# Designing a minibinder for a SecDF P1 head subdomain protein

The target is the SecDF P1 head subdomain domain-containing protein from Micrococcales, or possibly one domain of it.

Target sequence: MNTRFGVRSGALFAGVLLLTGCTSAAGGDTPSSVKPLEFRLVTSSVDGACDARALTSHDPGTACNMAGTITYELGESLGAVTPTSVTSPTGQGSANSVVLELSTADTSTLGTVSGGAVGKKLAILLDGRVLSAPLVAAPITAGPLTLAFASASEAEQTAAALKGTETP

Starting minibinder: MIIEVSEKSYEILRELERDGMLNIKSVEPVGDRYRLHLVAPKKRSRAVVMPGGDEIAYQLNPDDEEEQQ

A model of the two together, with the target as the first chain:
Amino acid sequence: MNTRFGVRSGALFAGVLLLTGCTSAAGGDTPSSVKPLEFRLVTSSVDGACDARALTSHDPGTACNMAGTITYELGESLGAVTPTSVTSPTGQGSANSVVLELSTADTSTLGTVSGGAVGKKLAILLDGRVLSAPLVAAPITAGPLTLAFASASEAEQTAAALKGTETP
Amino acid sequence: MIIEVSEKSYEILRELERDGMLNIKSVEPVGDRYRLHLVAPKKRSRAVVMPGGDEIAYQLNPDDEEEQQ
Repeated sequence: MNTRFGVRSGALFAGVLLLTGCTSAAGGDTPSSVKPLEFRLVTSSVDGACDARALTSHDPGTACNMAGTITYELGESLGAVTPTSVTSPTGQGSANSVVLELSTADTSTLGTVSGGAVGKKLAILLDGRVLSAPLVAAPITAGPLTLAFASASEAEQTAAALKGTETP
Repeated sequence: MIIEVSEKSYEILRELERDGMLNIKSVEPVGDRYRLHLVAPKKRSRAVVMPGGDEIAYQLNPDDEEEQQ
């Protein structure tokens, strides 16, 4: 029996406490990731059937809205945010909204992007198609970000698409 | 925050107020639109986007230190 760490560590037979090594590598799955939302300025739009392909680069380009009923001409990508969580608010009064939590860094990105877009239409893209193109009334420098829909169906579809669990 | 919105957007915002997500402090009809004074209900800012239609993106602050009487 010994007191110090030296070679007297004959207590190693009790060293079954030693981890078997690499076991921690087996259980590292993260929750499903939320899809990013990309921002672009709208330079023009035209109503009517749209057959543009989904945007896949950061360059200016043409995109359809989700329904394929509007063609947007869009500027370059201004940035993107990836919500850290996507929730419908409780069903207490309305399931018509989706609440997006943003990291501090993404909140700052939204602040910069929205600040440059005041008085302009800022397209919000999901998978290279325009989810919405709202007019920016004032800079957005804090969140959470609430998406308010006219119907629960739209809110649920959007939440599912952001979570990557819907194949629209 | 003071904004002017369509009747459709006003109805959406009324539902958000009912759900406790914002407060509408005043409503003034302006033609066929509505001028609204919106604030966050808990001294915390919130960003709101109303997808579809004539939507507007804005931030609700708890009150931008408006101390007017």

Every structure and effect described here is a prediction, with no binding measurements behind it.

## The binder's strands and helix

What happens when the starting design, our first template, receives M21N and A57D? The variant is expected to be a much weaker binder, and it has no reliable pose. In the template, loop residue M21 rests on the target's T146, while A57, in the fifth strand, lies against target P134 and makes backbone hydrogen bonds with L135 and A137. A charged aspartate may suit that nonpolar spot poorly, though either edit could be responsible.

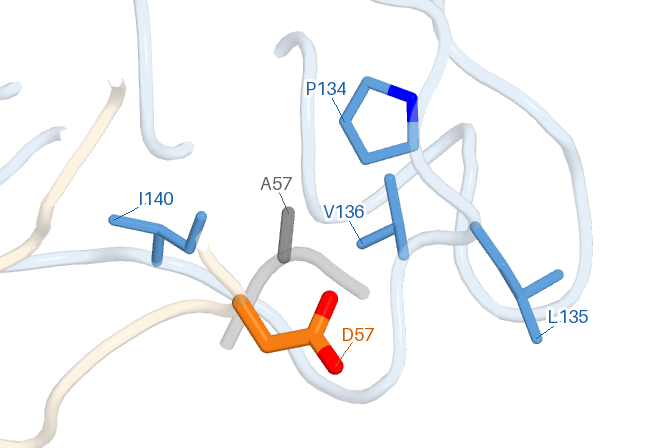
A57D laid onto the template's pose, with the old side chain in gray, the new one in orange and target residues P134, L135, V136 and I140 in blue. Each close-up shows one of several predicted models, with close polar atoms joined by dashes; a bond that most other predictions lack is treated as absent in the text.

How does the template respond to D19E with I56V? Predicted binding stays about the same. On the binder's helix, D19 touches target G93 and S94; the longer glutamate meets S94 and A95 and hydrogen-bonds to the A95 backbone. In the fifth strand, I56 only grazes the target, while valine settles against its L135. These contacts bring no net gain, so the template stays.

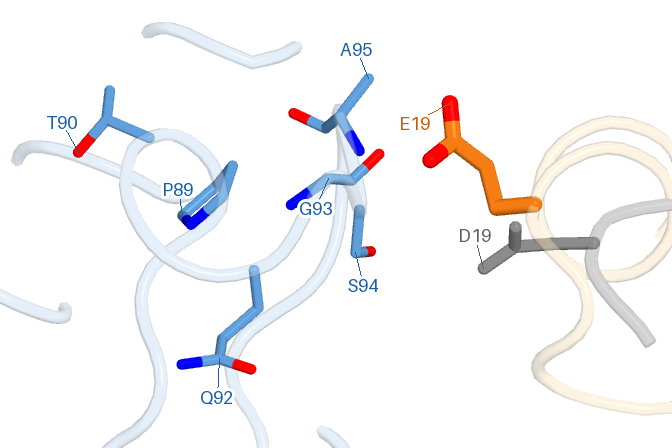
D19E beside target residues G93, S94 and A95.

What about I12F together with E55D? This design is expected to be a weaker binder, with no dependable placement on the target. Helix residue I12 normally sits against target A148 and A150, and loop residue E55 lies on target P134 while bonding to L135 backbone to backbone. The ring may crowd the helix contact, or the shorter aspartate may cover the proline less well.

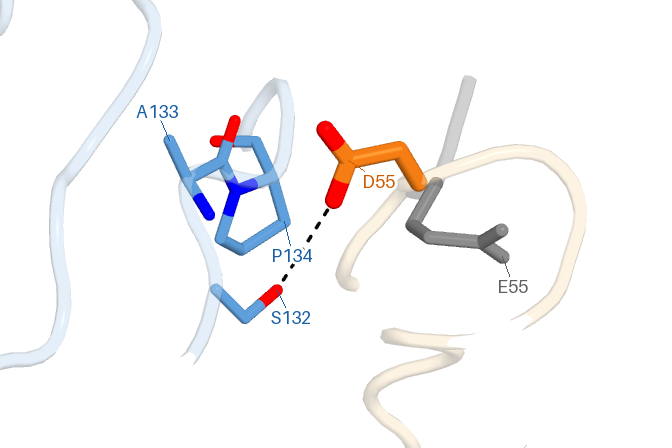
E55D near target residues S132, A133 and P134.

Suppose the edits are V49K and Q59R instead? A much weaker binder is expected, again without a trustworthy pose. V49, in the fourth strand, contacts target P134 and L147 and pairs its backbone with T146 and A148. Q59, in the fifth, lies along target I140 to A142, hydrogen-bonding to T141 and the A142 backbone. Long, charged side chains could disrupt either the nonpolar contact or the polar fit.

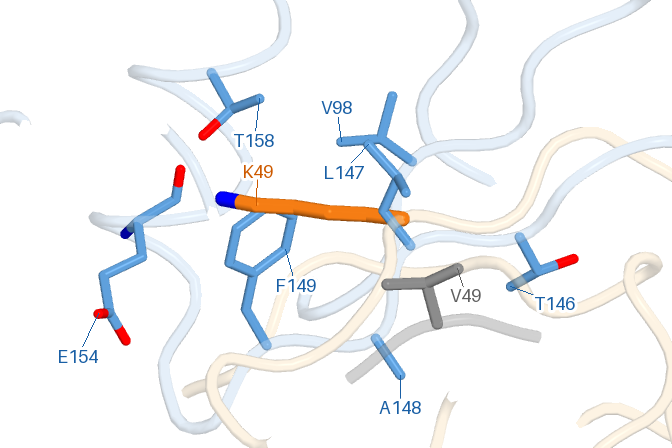
V49K laid onto the template's pose, near target residues T146, L147, A148 and F149.

What do A47E and V48Q do to the fourth strand? They are expected to make a far weaker binder, whose position cannot be modelled with confidence. A47 rests on target L145 and forms backbone hydrogen bonds with P144 and T146, whereas V48 merely brushes L145 and T146. Where strands pair this closely, glutamate may be too large and too charged, although the glutamine could also contribute.

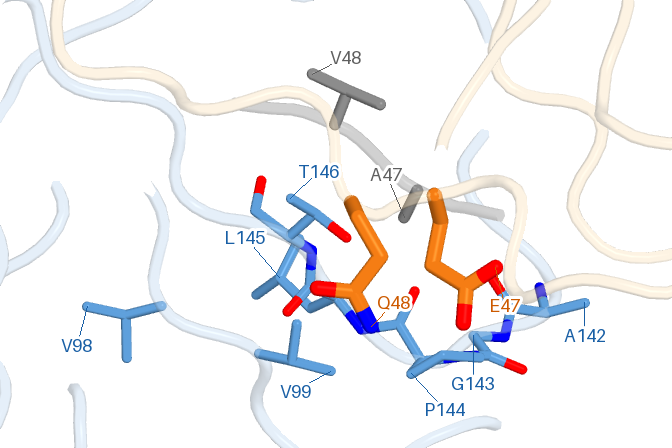
A47E and V48Q laid onto the template's pose, near target residues P144, L145 and T146.

Where does I3V with A57T lead? Binding is predicted to be essentially unchanged, and neither edit is kept. Position 3, in the first strand, makes no lasting target contact with either residue. T57 retains the contact with target P134, reaches I140, and offers its hydroxyl to the backbone of L135 and A137. However, its own backbone bond with A137 disappears, as do binder P51's contact with L147 and a bond from Q59 to T141. The gains and losses may cancel.

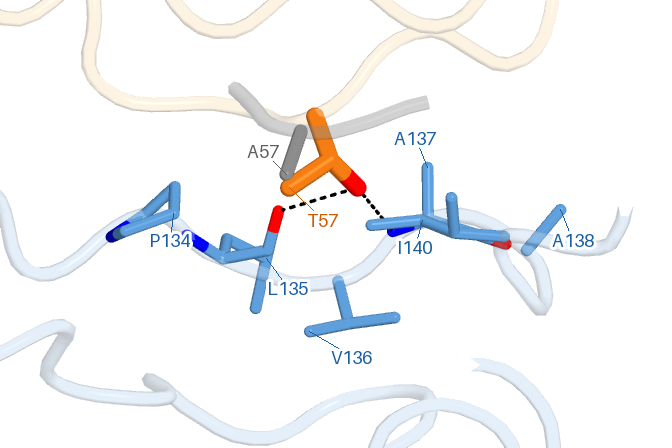
A57T among target residues P134, L135, A137 and I140.

Do K8R and R46G shift the balance? The variant is expected to bind about as well as the template, which stays. Helix residue K8 skims target A150, and arginine finds no steady partner. At the start of the fourth strand, position 46 only brushes target A142 and P144, whether arginine or glycine. Binder Q59 again drops a bond to T141, suggesting that this bond alone is not decisive.

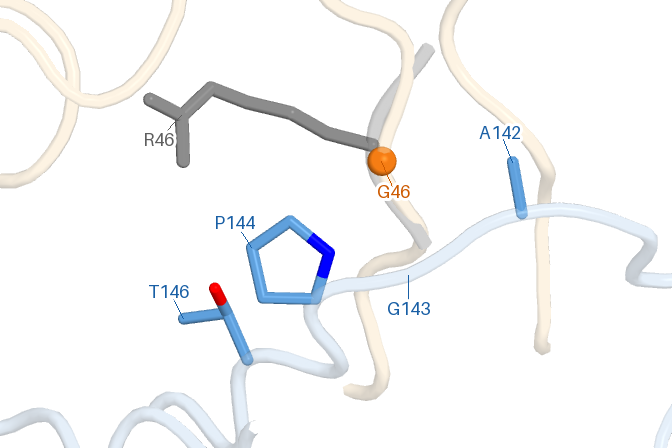
R46G beside target residues A142, G143, P144 and T146.

## The loop between the binder's fourth and fifth strands

What follows from pairing E28R with E55A? The result is expected to be a weaker binder, and its pose is uncertain. E28, in the second strand, has no regular contact with the target, while alanine at 55 removes most of the side chain that covered target P134. Lost coverage is a plausible cause, but the distant charge reversal cannot be excluded.

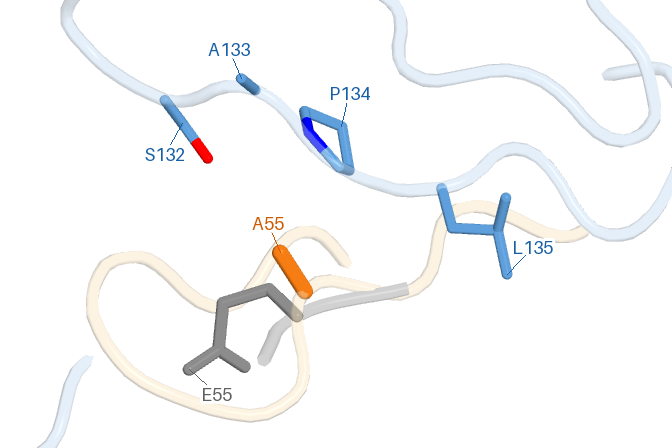
E55A near target residues S132, P134 and L135.

How do V48I and P51V fare? This pair is expected to give a stronger binder, and it becomes the template. I48 leans on target T146, which valine hardly reached. P51 lay against target S132, L147, A148 and F149; V51 stays on S132 and F149 and adds a backbone hydrogen bond with A148. Binder G52 also bonds to that backbone, and V49 gains contacts with target I124 and L145.

Proline lacks the backbone NH that valine can donate, so replacing it plausibly extends the strand pairing. The isoleucine may share the credit.

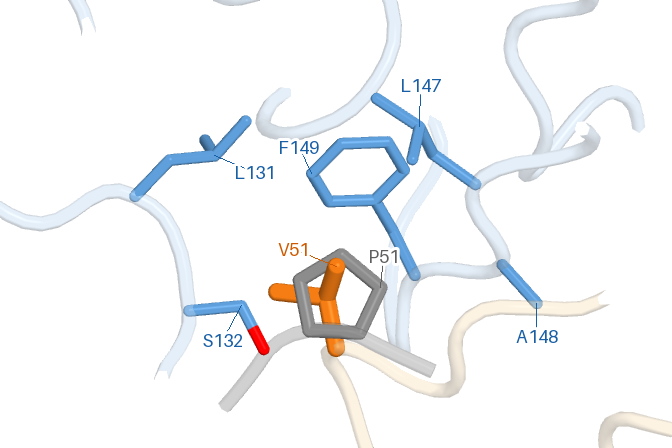
P51V beside target residues S132, L147, A148 and F149.

On this template, what is the effect of L16Q and E55Y? Expect a much weaker binder. On the helix, Q16 keeps leucine's contact with target A148 and adds hydrogen bonds to S94 and S97. Y55 holds its backbone bond with target L135 but no longer rests on P134, and binder G52 loses its bond with A148. The new polar contacts apparently cannot offset a loosened loop or the loss of a nonpolar helix residue.

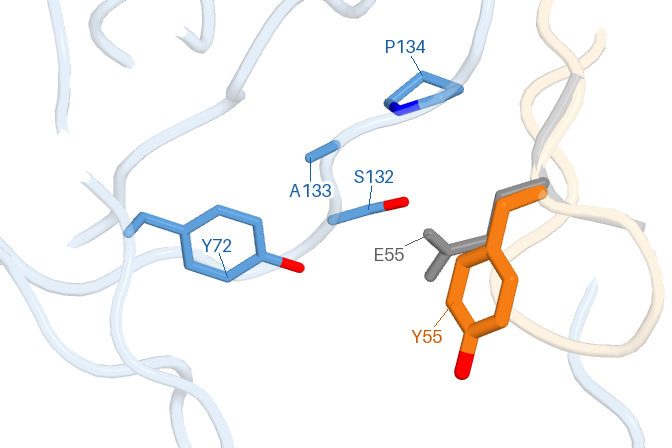
E55Y near target residues Y72, S132 and P134.

And if the template takes E15R and Y58F? The design is expected to be a stronger binder, so both edits carry forward. Helix residue E15 had no stable target contact, and arginine just reaches target N96 and A150. In the fifth strand, F58 skims target A137, A138 and I140 as tyrosine did, while binder R46 loses a hydrogen bond to T146. The contacts do not explain the gain.

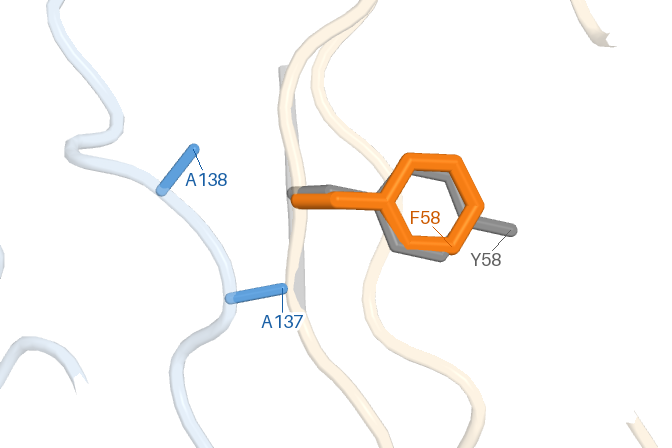
Y58F beside target residues A137 and A138.

## Along the paired strands and their surroundings

What comes of M1F with V49I? The model points to a weaker binder. At the binder's N terminus, methionine grazes target A137, and phenylalanine grazes A138 too. I49 keeps valine's contacts with target I124, P134, L145 and L147, along with its backbone pairing, but binder E55 loses a hydrogen bond to S132. The site may have little room for an extra carbon, though the contacts give scant explanation and M1F could matter.

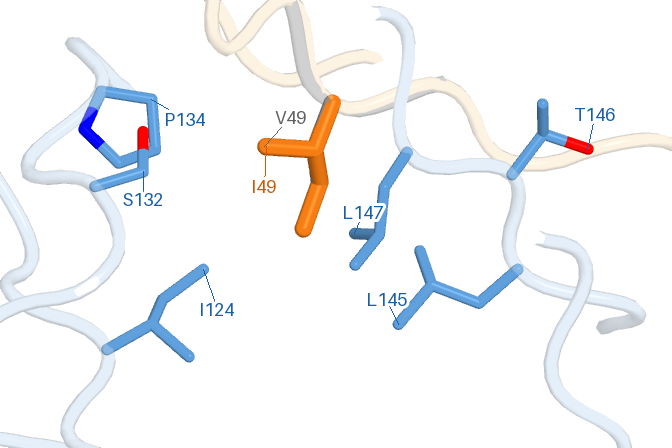
V49I among target residues I124, P134, L145 and L147.

How does the interface take V51W and Q59L? The variant is expected to be a weaker binder. W51 keeps valine's contacts, adds target L131 and L147, and hydrogen-bonds to the L131 backbone. Yet binder G52 loses its bond with A148, and E55 its bond with S132. Leucine at 59 touches target A142 but cannot reproduce glutamine's hydrogen bonds to T141 and A142. The extra surface seems not to repay the lost bonds.

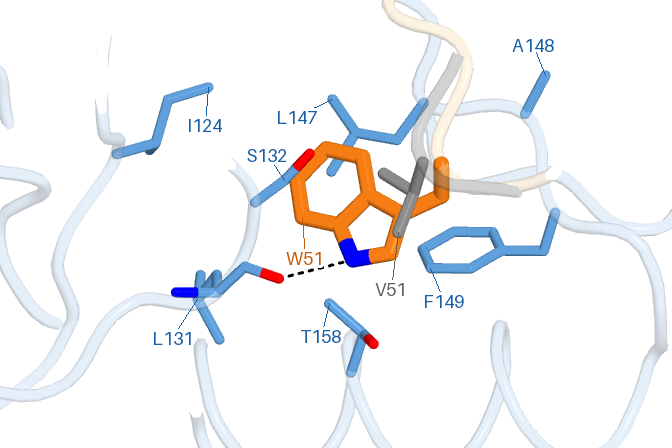
V51W among target residues L131, S132, L147 and F149.

What might R15Q and M50G do? They are expected to produce a far weaker binder. Q15 makes firmer contact with target N96 than arginine did. Position 50, in the fourth strand, only brushes target S132 and A148 before and after, but nearby G52 loses its backbone bond with A148. Glycine is flexible and forms strands poorly, so it may loosen the pairing; removing the arginine may also cost something.

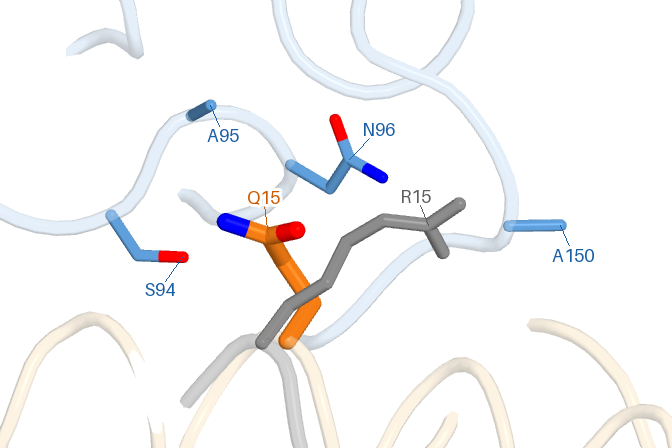
R15Q near target residues S94, N96 and A150.

Does S45K with E55L alter the picture? Little change in binding is predicted, and the template stands. Loop residue K45 rests on target A142, which serine scarcely touched. L55 trades glutamate's hydrogen bond to target S132 for contact with P134 and keeps the backbone bond with L135. Binder M50's backbone picks up S132, while V49 loses P134 and Q59 drops a bond to T141. Position 55 apparently need not be charged.

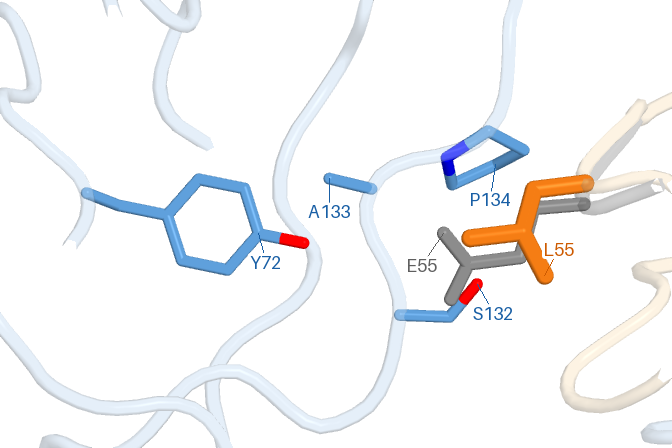
E55L beside target residues S132, A133 and P134.

What if R15M accompanies V49K? A much weaker binder is expected from this step. M15 skims target N96 and A150 just as arginine did. K49 preserves the backbone pairing, still touches target P134 and L147, and hydrogen-bonds to S132, but it gives up I124 and L145. Binder E55 loses S132, while M1 gains A137. Both designs carrying V49K fare badly, which suggests that this nonpolar patch resists a charge, although neither tests it alone.

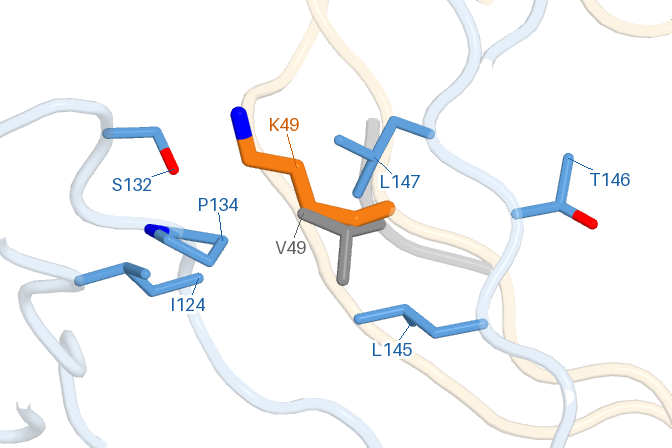
V49K among target residues I124, S132, P134, L145 and L147.

Where do M21E and A57M leave the design? It is expected to bind about as well as before, so neither edit is adopted. M21, which touches target V99 in this template, gives way to a glutamate that hydrogen-bonds to T146. M57 keeps alanine's contacts and extends to target V136 and I140, and binder A47 also reaches I140. Position 57 thus has room for a larger uncharged side chain, which hints that charge was the difficulty with aspartate.

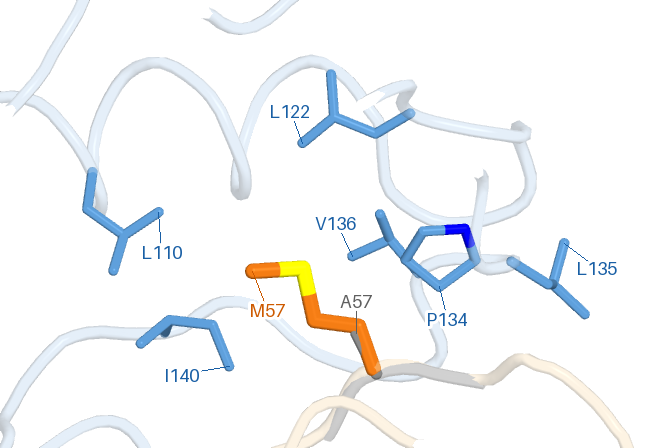
A57M among target residues P134, L135, V136 and I140.

What do I3L and M50L bring? The design is expected to be a stronger binder and becomes the template. L3 just brushes target A137, where isoleucine had no steady contact, and L50 skims S132 and A148 as methionine did. These faint contacts do not account for the gain; the leucines might instead steady the binder's own fold.

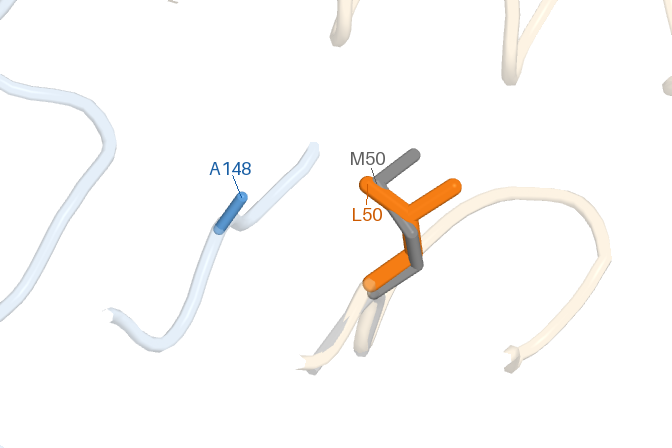
M50L beside target residue A148.

## What the target wants from a binder

The best design carries I3L, E15R, V48I, M50L, P51V and Y58F. It is expected to be a much stronger binder than the starting design, and its interface is modelled with confidence.

Final minibinder: MILEVSEKSYEILRRLERDGMLNIKSVEPVGDRYRLHLVAPKKRSRAIVLVGGDEIAFQLNPDDEEEQQ

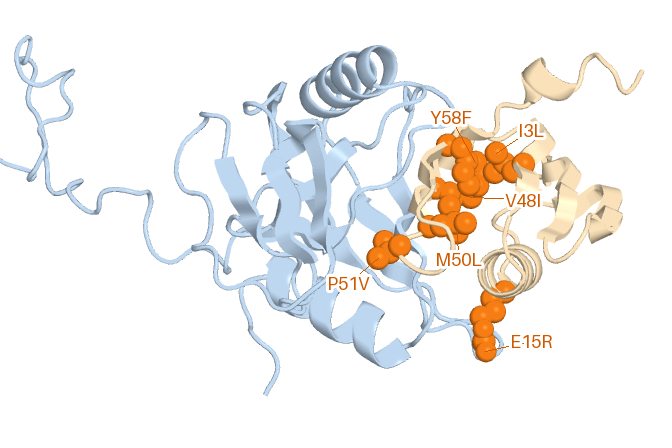
The final complex, with the target in pale blue, the binder in pale orange and the side chains that differ from the start as orange spheres.

The predictions favor backbone pairing on both sides of the binder's hairpin: A47, V49, V51 and G52 with target T146 and A148, and E55 and A57 with target L135 and A137. Around that pairing, they favor alanine at 47, valine at 49 against target I124, P134, L145 and L147, and valine rather than proline at 51. Position 55 accepts glutamate or leucine beside target P134, position 57 accepts alanine, threonine or methionine, and glutamine at 59 supplies hydrogen bonds to target T141 and A142. On the helix, nonpolar I12 and L16 cover target A148, while D19 meets S94. L3, R15, I48, L50 and F58 are worth keeping, though each arrived with another edit.

With the same caution about paired edits, the predictions argue against charges at 47, 49 and 57, glycine at 50, tryptophan at 51, aspartate, alanine or tyrosine at 55, and arginine or leucine at 59. They also disfavor phenylalanine at 12, glutamine at 16 and isoleucine at 49. Added side-chain contacts are not expected to help when they come at the cost of the backbone pairing.